A small binder on this site has to satisfy an exposed strand edge, where backbone groups offer hydrogen bonds, while fitting among tyrosine rings and charged side chains. The target is the putative lipoprotein LppU from Mycobacteroides, possibly a single domain of it. All structures and binding outcomes here are computed, and none has been checked by experiment.

Target sequence: MPATGLSQQDSTDFSNIPGQFPSPASLTANGEREAPVGGCVNLSGPAVSAVLALVDCGSQQYTYRIVQRVNRSRECGDADRSYYRNSKESGQYTACLDLAWDKGSCLNLGNPVTKVACDDPNAPEKYKPIKVVLNTTTVDACANGGYPHPQRRFTVCTQRQP

Starting minibinder, 67 residues: MTRAELEALVARLREEALREIDEAERASGPDSSASFEFERPQLRDGRLILRVSSPAGRIELTAPVSQ

Computed backbone of the complex, before any changes:
């Protein structure tokens, strides 16, 4: 078989995914201080009263990255999650969030999402990041599925842990 | 079903979920916050299932995938 003409670029650098940040970075100045694009955050609380908090990018509490700030969740395209906020202090904005995959740790995809050891016996929905596949809209290059991003054209391959 | 047909179905279900989310945000009162998440699509008994976590709870959208 000849080498495929498909240009797939695999990476294990989950902190620098080409194309992860849409243009424009923001559609609103609202929330710029508390939810800056590129910020490392923790998302907690129930969906009806969610709490977004900036955290250090090296922190165990770093579970999402803000990739865009928009007005409404519908504008977040293929982001993994959105955080809608309306307050007197910040006005109305929505932070578009991608899961903060990290080499060497797992995410437990519960509510809230938490960073856990991949062998944590008390975490029932653990997923390990395997690789990022660029220039794709599907999970076809992922042996065990993952998170495709059809608009930004990258897929994070994951593997569920026992 | 072809890959392209499945992708189109997922996109349609996503658009329906986004309309429901938009309605929820418009119904939100002042001083509110919420988070929304699309679960990975599941295929069950010939139906594609897309679940969305929202302030209204878990919203489930389905569509047939067989001819």
């Amino acid at each position: 078989m000849p080498a495929t003409g498909l240009s797939q670029q695999d990476s294990t650098d989950f902190s620098n995914i080409p194309g992860q940040f849409p243009s424009p970075a923001s559609l609103t100045a609202n929330g710029e201080r508390e939810a800056p694009v590129g910020g490392c955050v923790n998302l907690s609380g129930p969906a009806v009263s969610a709490v977004l908090a900036l955290v250090d990018c090296g922190s165990q509490q770093y579970t999402y990255r803000i990739v865009q700030r928009v007005n409404r969740s519908r504008e977040c395209g293929d982001a993994d999650r959105s955080y809608y906020r309306n307050s007197k202090e910040s006005g109305q904005y929505t932070a578009c969030l991608d899961l903060a995959w990290d080499k060497g740790s797992c995410l437990n995809l519960g509510n809230p999402v938490t960073k856990v050891a991949c062998d944590d016996p008390n975490a029932p929905e653990k997923y390990k990041p395997i690789k990022v596949v660029l220039n794709t809209t599907t999970v076809d290059a992922c042996a065990n599925g993952g998170y495709p991003h059809p608009q930004r054209r990258f897929t994070v391959c994951t593997q569920r842990q026992p | 079903m072809t890959r392209a047909e499945l992708e189109a179905l997922v996109a349609r279900l996503r658009e329906e979920a986004l309309r429901e989310i938009d309605e929820a945000e418009r119904a939100s009162g002042p001083d509110s916050s919420a988070s929304f998440e699309f679960e990975r699509p599941q295929l069950r008994d010939g139906r594609l299932i897309l679940r969305v976590s929202s302030p209204a709870g878990r919203i489930e959208l389905t569509a047939p995938v067989s001819q």

In the starting model, the binder's first strand, from Asp31 to Glu37, pairs with target Ser82, Tyr84 and Asn86. Its first helix lies along target Arg72, Ser73 and Arg74. Each design is built on the running best, initially this starting sequence.

## Design 1: position 25

With arginine in place of Glu25, the binder is predicted to engage the target far less tightly than the running best does. The helix glutamate hydrogen-bonds to the side chain and backbone of target Ser73 and rests against Arg72 and Tyr84. The variant cannot be placed reliably, so its contacts are unknown, though a positive charge beside target Arg72 is plausibly unwelcome.

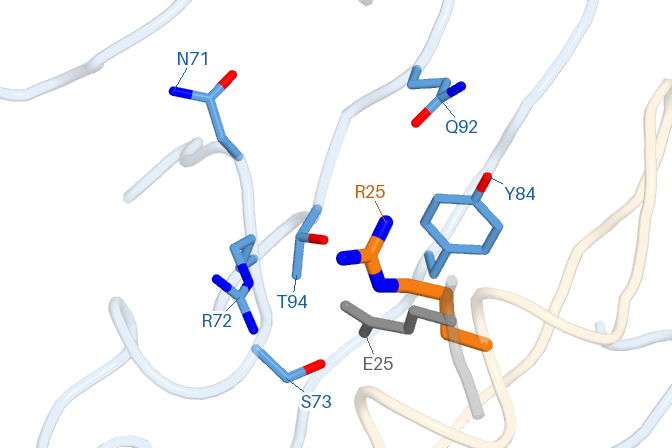
Arginine (orange) in place of Glu25 (gray), with target residues (blue) including Arg72, Ser73 and Tyr84. Dashes in these pictures mark polar contacts in a single prediction; a bond that most other predictions lack is treated as absent in the text.

## Design 2: position 25

Tyrosine in place of Glu25, against the running best: the predicted advantage goes to the running best. The ring keeps contact with target Tyr84 but gives up Arg72 and the hydrogen bonds to Ser73. A new salt bridge from binder Asp22 to target Arg74 apparently does not make up for the carboxylate.

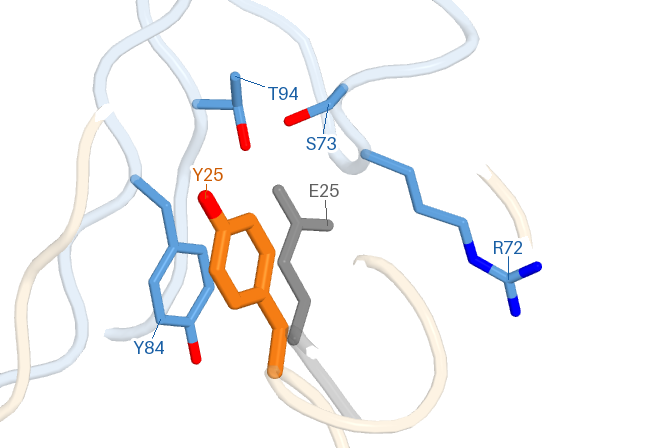
Tyrosine in place of Glu25, with target Arg72, Ser73 and Tyr84.

## Design 3: position 25

Alanine in place of Glu25 reduces predicted engagement relative to the running best. Like tyrosine, it touches only target Tyr84. Since a small side chain also fares worse, crowding alone is an unlikely explanation, and the missing polar contacts are a better candidate.

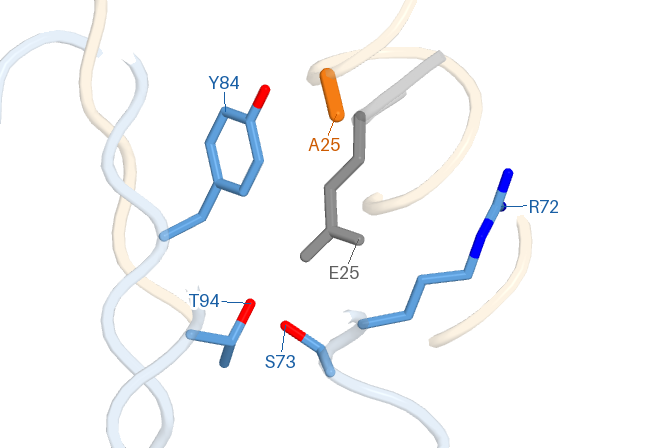
Alanine in place of Glu25, with target Arg72, Ser73 and Tyr84.

## Design 4: position 33

For tryptophan in place of Ser33, the computed call is no real difference. This strand serine hydrogen-bonds to the backbone of target Ala50 and touches Tyr83. The indole loses that bond but lies against Tyr83 and Arg85, perhaps an even trade. Serine stays.

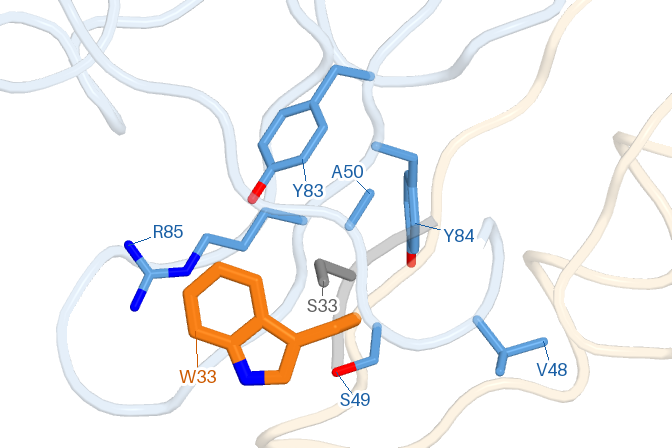
Tryptophan in place of Ser33, with target Ala50, Tyr83 and Arg85.

## Design 5: position 3

The binder bearing histidine in place of Arg3 is expected to stick about as well as the running best. Near the start of the helix, arginine forms a salt bridge with target Asp140, whereas histidine finds no lasting partner. That ion pair seems to contribute little, and the substitution is not kept.

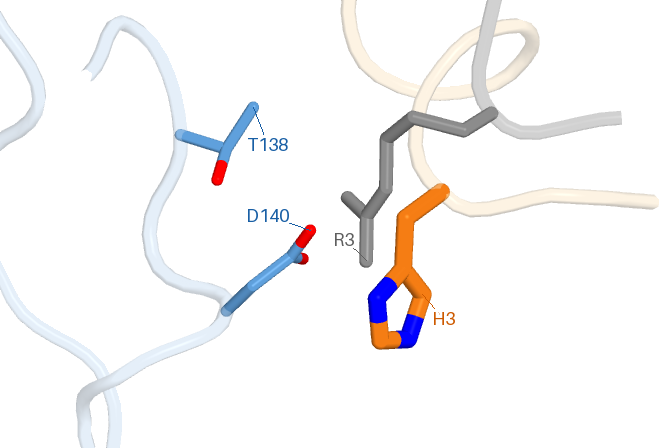
Histidine in place of Arg3, with target Thr138 and Asp140.

## Design 6: position 37

With arginine in place of Glu37, the binder is predicted to engage the target more tightly than the running best does. At the end of the strand, glutamate forms a salt bridge with target Arg81. Arginine still lies along Arg81, despite their shared charge, and reaches further to hydrogen-bond with target Asn111 and the Leu109 backbone. Binder Ser35 also gains a bond to Arg81. Fit may matter more here than charge pairing. This becomes the running best.

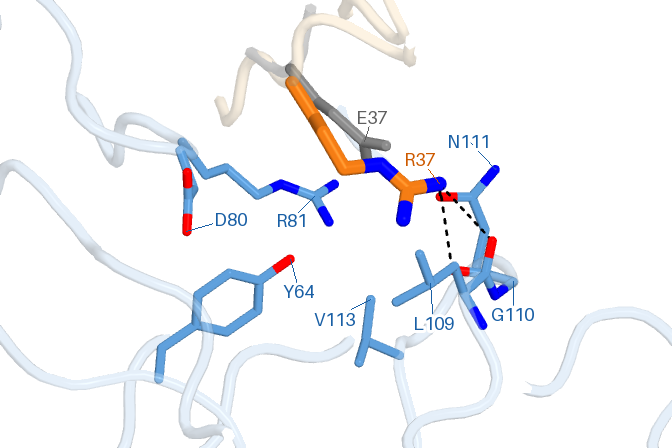
Arginine in place of Glu37, with target Arg81, Leu109 and Asn111.

## Design 7: position 34

Aspartate in place of Ala34 versus the running best: advantage to the running best in predicted binding. Both residues make the mid-strand backbone pairing with target Tyr84, so the contacts do not explain the drop. A carboxylate may be costly to shield from water so close to the paired strands.

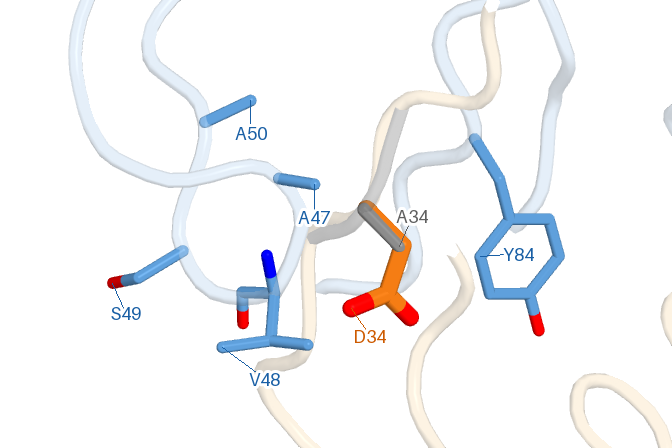
Aspartate in place of Ala34, with target Ala47, Ala50 and Tyr84.

## Design 8: position 25

Arginine in place of Glu25, now alongside binder Arg37, greatly reduces predicted engagement. This time the contacts can be read. Arginine stays against target Tyr84 but abandons Ser73, bonding to Gln92 and the Asn71 backbone. These new hydrogen bonds appear to be poor replacements for those of glutamate.

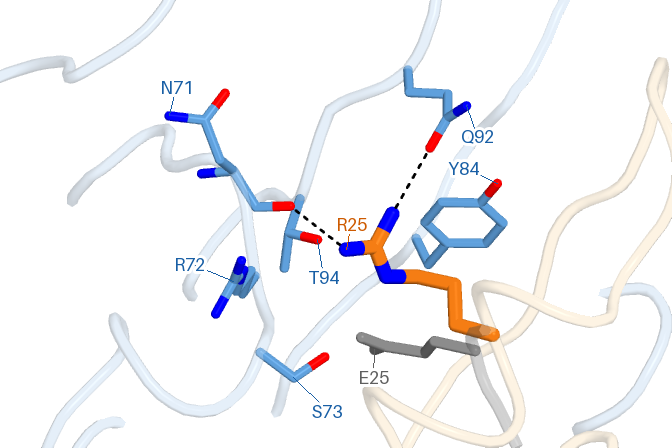
Arginine in place of Glu25, with target Asn71, Ser73, Tyr84 and Gln92.

## Design 9: position 37

Phenylalanine in place of Arg37 draws a computed call of little difference. The ring lies against target Arg81, without the bonds to Leu109 and Asn111 or the like-charge pairing. Those bonds therefore look dispensable. What arginine and phenylalanine share is a large surface to lay along Arg81 and the absence of a negative charge, and either could explain the gain over glutamate. Arginine stays.

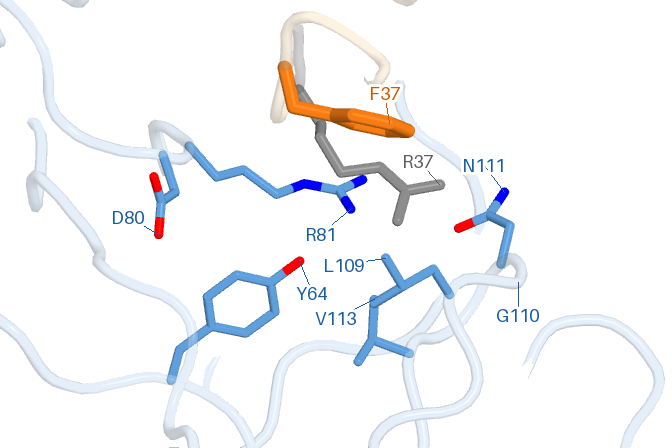
Phenylalanine in place of Arg37, with target Arg81, Leu109 and Asn111.

## Design 10: position 34

The binder bearing glutamate in place of Ala34 is expected to stick worse than the running best. Pairing with target Tyr84 survives, but neighbouring binder Ser35 loses its backbone bond to target Ala47 and gains one to Ser82. A longer acid does not rescue the position, which suggests a problem of charge, size or both.

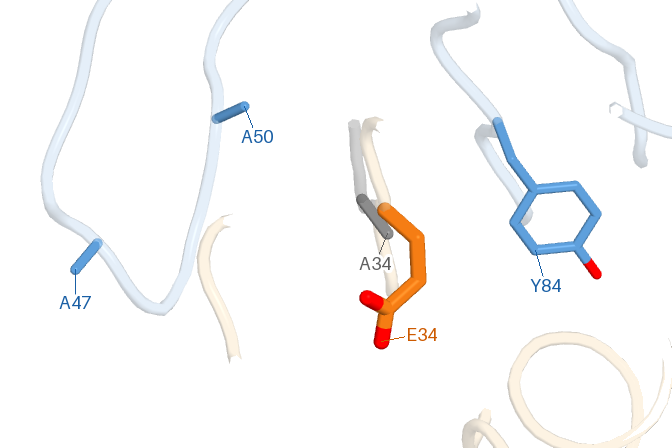
Glutamate in place of Ala34, with target Ala47, Ala50 and Tyr84.

## Design 11: positions 19 and 25

With histidine in place of Arg19 and aspartate in place of Glu25, the binder is predicted to engage less tightly than the running best. Either residue at helix position 19 only grazes target Arg74. Aspartate keeps the Ser73 bonds and Tyr84 contact, and its backbone bonds to target Arg72, so the contacts offer no clear explanation. Its shorter reach may strain the fit, but the histidine could also be responsible.

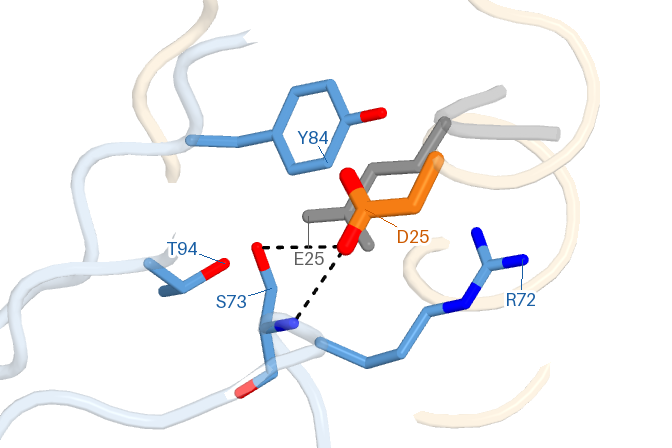
Aspartate in place of Glu25, with target Arg72, Ser73 and Tyr84.

## Design 12: positions 26 and 35

Tyrosine in place of both Arg26 and Ser35, against the running best: the prediction favors the running best. On the helix, Tyr26 keeps contact with target Arg72 without the like charge. On the strand, Tyr35 trades serine's hydrogen bond to target Arg81 for one to Asn111, while binder Arg37 loses its bond to target Leu109. The larger ring may disturb that corner, though neither substitution is tested alone.

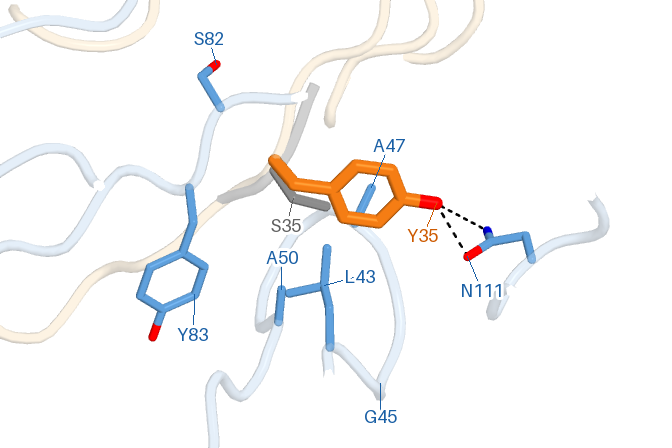
Tyrosine in place of Ser35, with target Leu43, Ala47 and Asn111.

## Design 13: position 38

Leucine in place of Phe38 improves predicted engagement relative to the running best. In the loop after the strand, phenylalanine only brushes target Asp80, and leucine makes no persistent contact. The contacts do not account for the gain, though a smaller side chain might let the loop settle more easily. This becomes the running best.

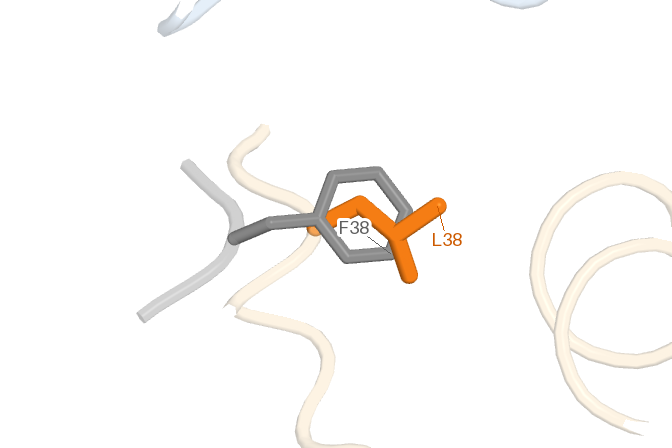
Leucine in place of Phe38, with no target residue near enough to be drawn.

## Design 14: position 32

For lysine in place of Ser32, the computed call is far worse. Backbone pairing with target Asn86 remains, but the backbone's hydrogen bond to target Arg85 disappears, and binder Pro55 leaves target Ala47 and Val48. A long, positive side chain near Arg85 plausibly unsettles this end of the strand.

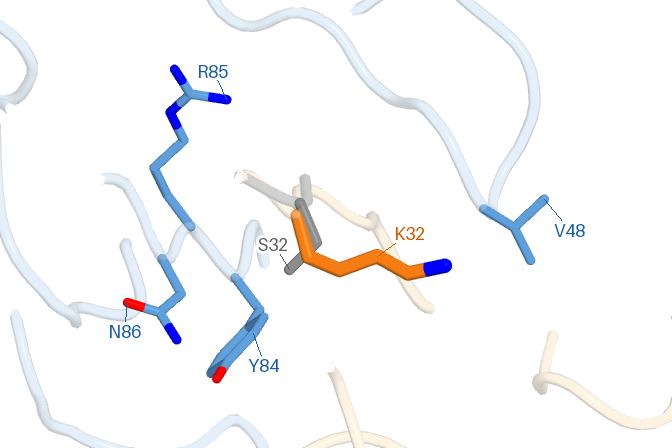
Lysine in place of Ser32, with target Val48, Arg85 and Asn86.

## Design 15: position 26

The binder bearing tryptophan in place of Arg26 is expected to stick about as well as the running best. The indole rests on target Arg72 without charge repulsion, but the binder moves. It gains hydrogen bonds to target Arg81, Ser82 and Tyr84 while losing salt bridges from its Glu15 and Glu25 to target Arg74 and Arg72. These changes may cancel, and arginine stays.

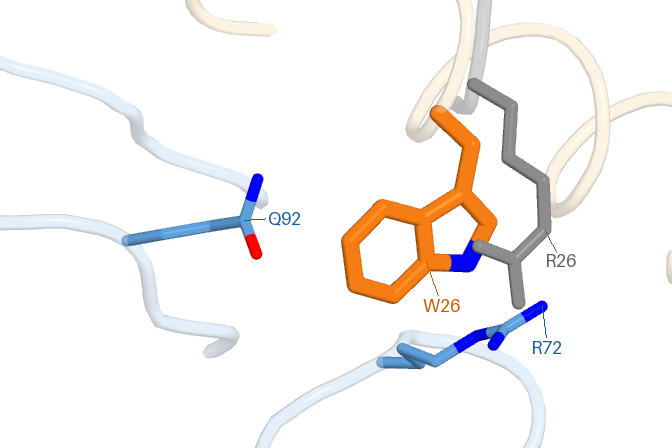
Tryptophan in place of Arg26, with target Arg72 and Gln92.

## Design 16: positions 26 and 36

With glutamate in place of Arg26 and tyrosine in place of Phe36, the binder is predicted to engage more tightly than the running best does. Glu26 hardly reaches target Arg72, but the like-charge pairing is gone, and binder Asp22 gains a salt bridge and a backbone hydrogen bond to that arginine. Tyr36 keeps the backbone pairing with target Ser82 and adds contact with Ala47. Either substitution could supply the gain, and both enter the running best.

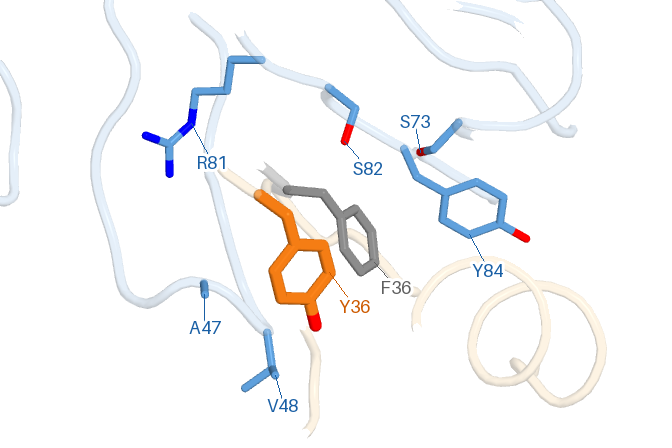
Tyrosine in place of Phe36, with target Ala47, Ser73 and Ser82.

## Design 17: position 38

Phenylalanine in place of Leu38 versus the running best: predicted advantage to the running best. In this background, leucine pairs its backbone with target Asp80, extending the strand contact, while phenylalanine only skims that residue. Binder Ser35 and Tyr36 also lose their hold on target Ala47. Leucine is thus favored in both backgrounds, possibly because the ring hinders the loop's approach.

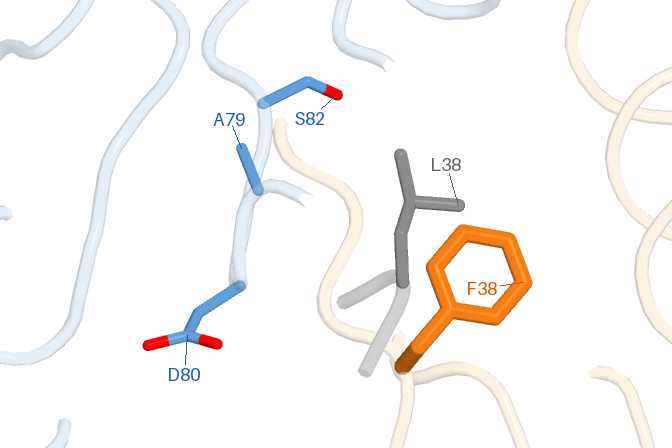
Phenylalanine in place of Leu38, with target Ala79, Asp80 and Ser82.

## Design 18: position 34

Valine in place of Ala34 reduces predicted engagement. It keeps the backbone pairing with target Tyr84 and adds side-chain contact there, while binder Glu25 loses contact with target Arg72. Valine is neutral and usually suits strands, so limited room is the simplest inference covering it and both acids.

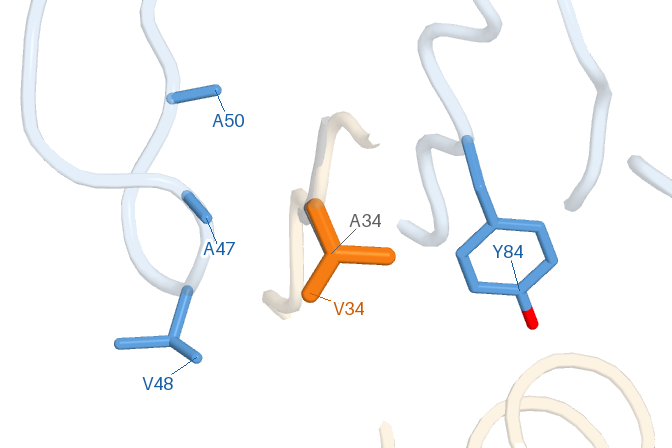
Valine in place of Ala34, with target Ala47, Val48 and Tyr84.

## Design 19: position 43

For methionine in place of Leu43, the computed call is about even. On the binder's second strand, leucine lies just within reach of target Val139 and Gly145, and the more flexible methionine settles against Val139. This peripheral contact seems to add little, so leucine stays.

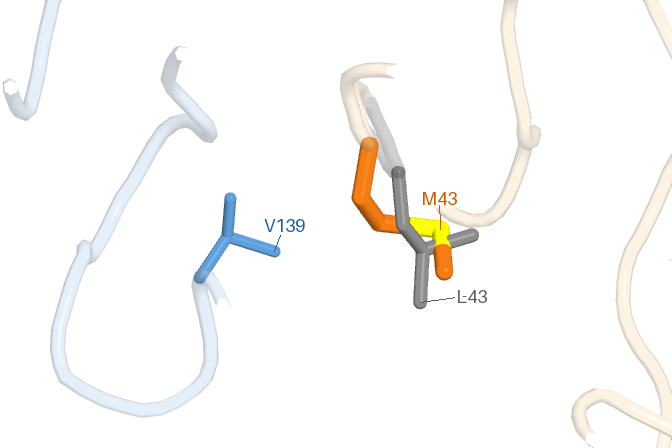
Methionine in place of Leu43, with target Val139.

## The resulting binder

The best design overall is design 16, which carries Glu26, Tyr36, Arg37 and Leu38. Its interface is modelled with confidence, and its predicted binding is far better than that of the start.

Final sequence: MTRAELEALVARLREEALREIDEAEEASGPDSSASYRLERPQLRDGRLILRVSSPAGRIELTAPVSQ

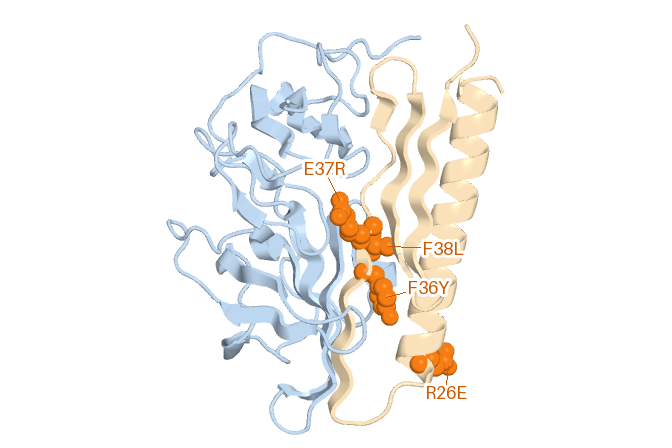
The final complex, with the target pale blue, the binder pale orange and the side chains that differ from the start as orange spheres.

## What this target wants

The predictions favor a binder strand, running into the following loop, that pairs with target Asp80, Ser82, Tyr84 and Asn86. Along it they favor serine over lysine at binder position 32, and alanine over valine or an acid at 34. Position 33 accepts serine or tryptophan. Position 37 prefers a large residue beside target Arg81, with arginine and phenylalanine comparable, and 38 prefers leucine to phenylalanine.

On the helix, the predictions favor glutamate at binder position 25, bonded to target Ser73 and close to Arg72 and Tyr84, with binder Asp22 also pairing with Arg72. Binder Glu26 and Tyr36 are supported only as a pair, while positions 3 and 43 appear tolerant of the changes tried.

The clearest things to avoid are arginine at binder position 25 and lysine at 32, followed by added bulk at 34. Charge needs judging site by site, since the predictions accept arginine beside target Arg81 but strongly disfavor it at the position next to target Ser73.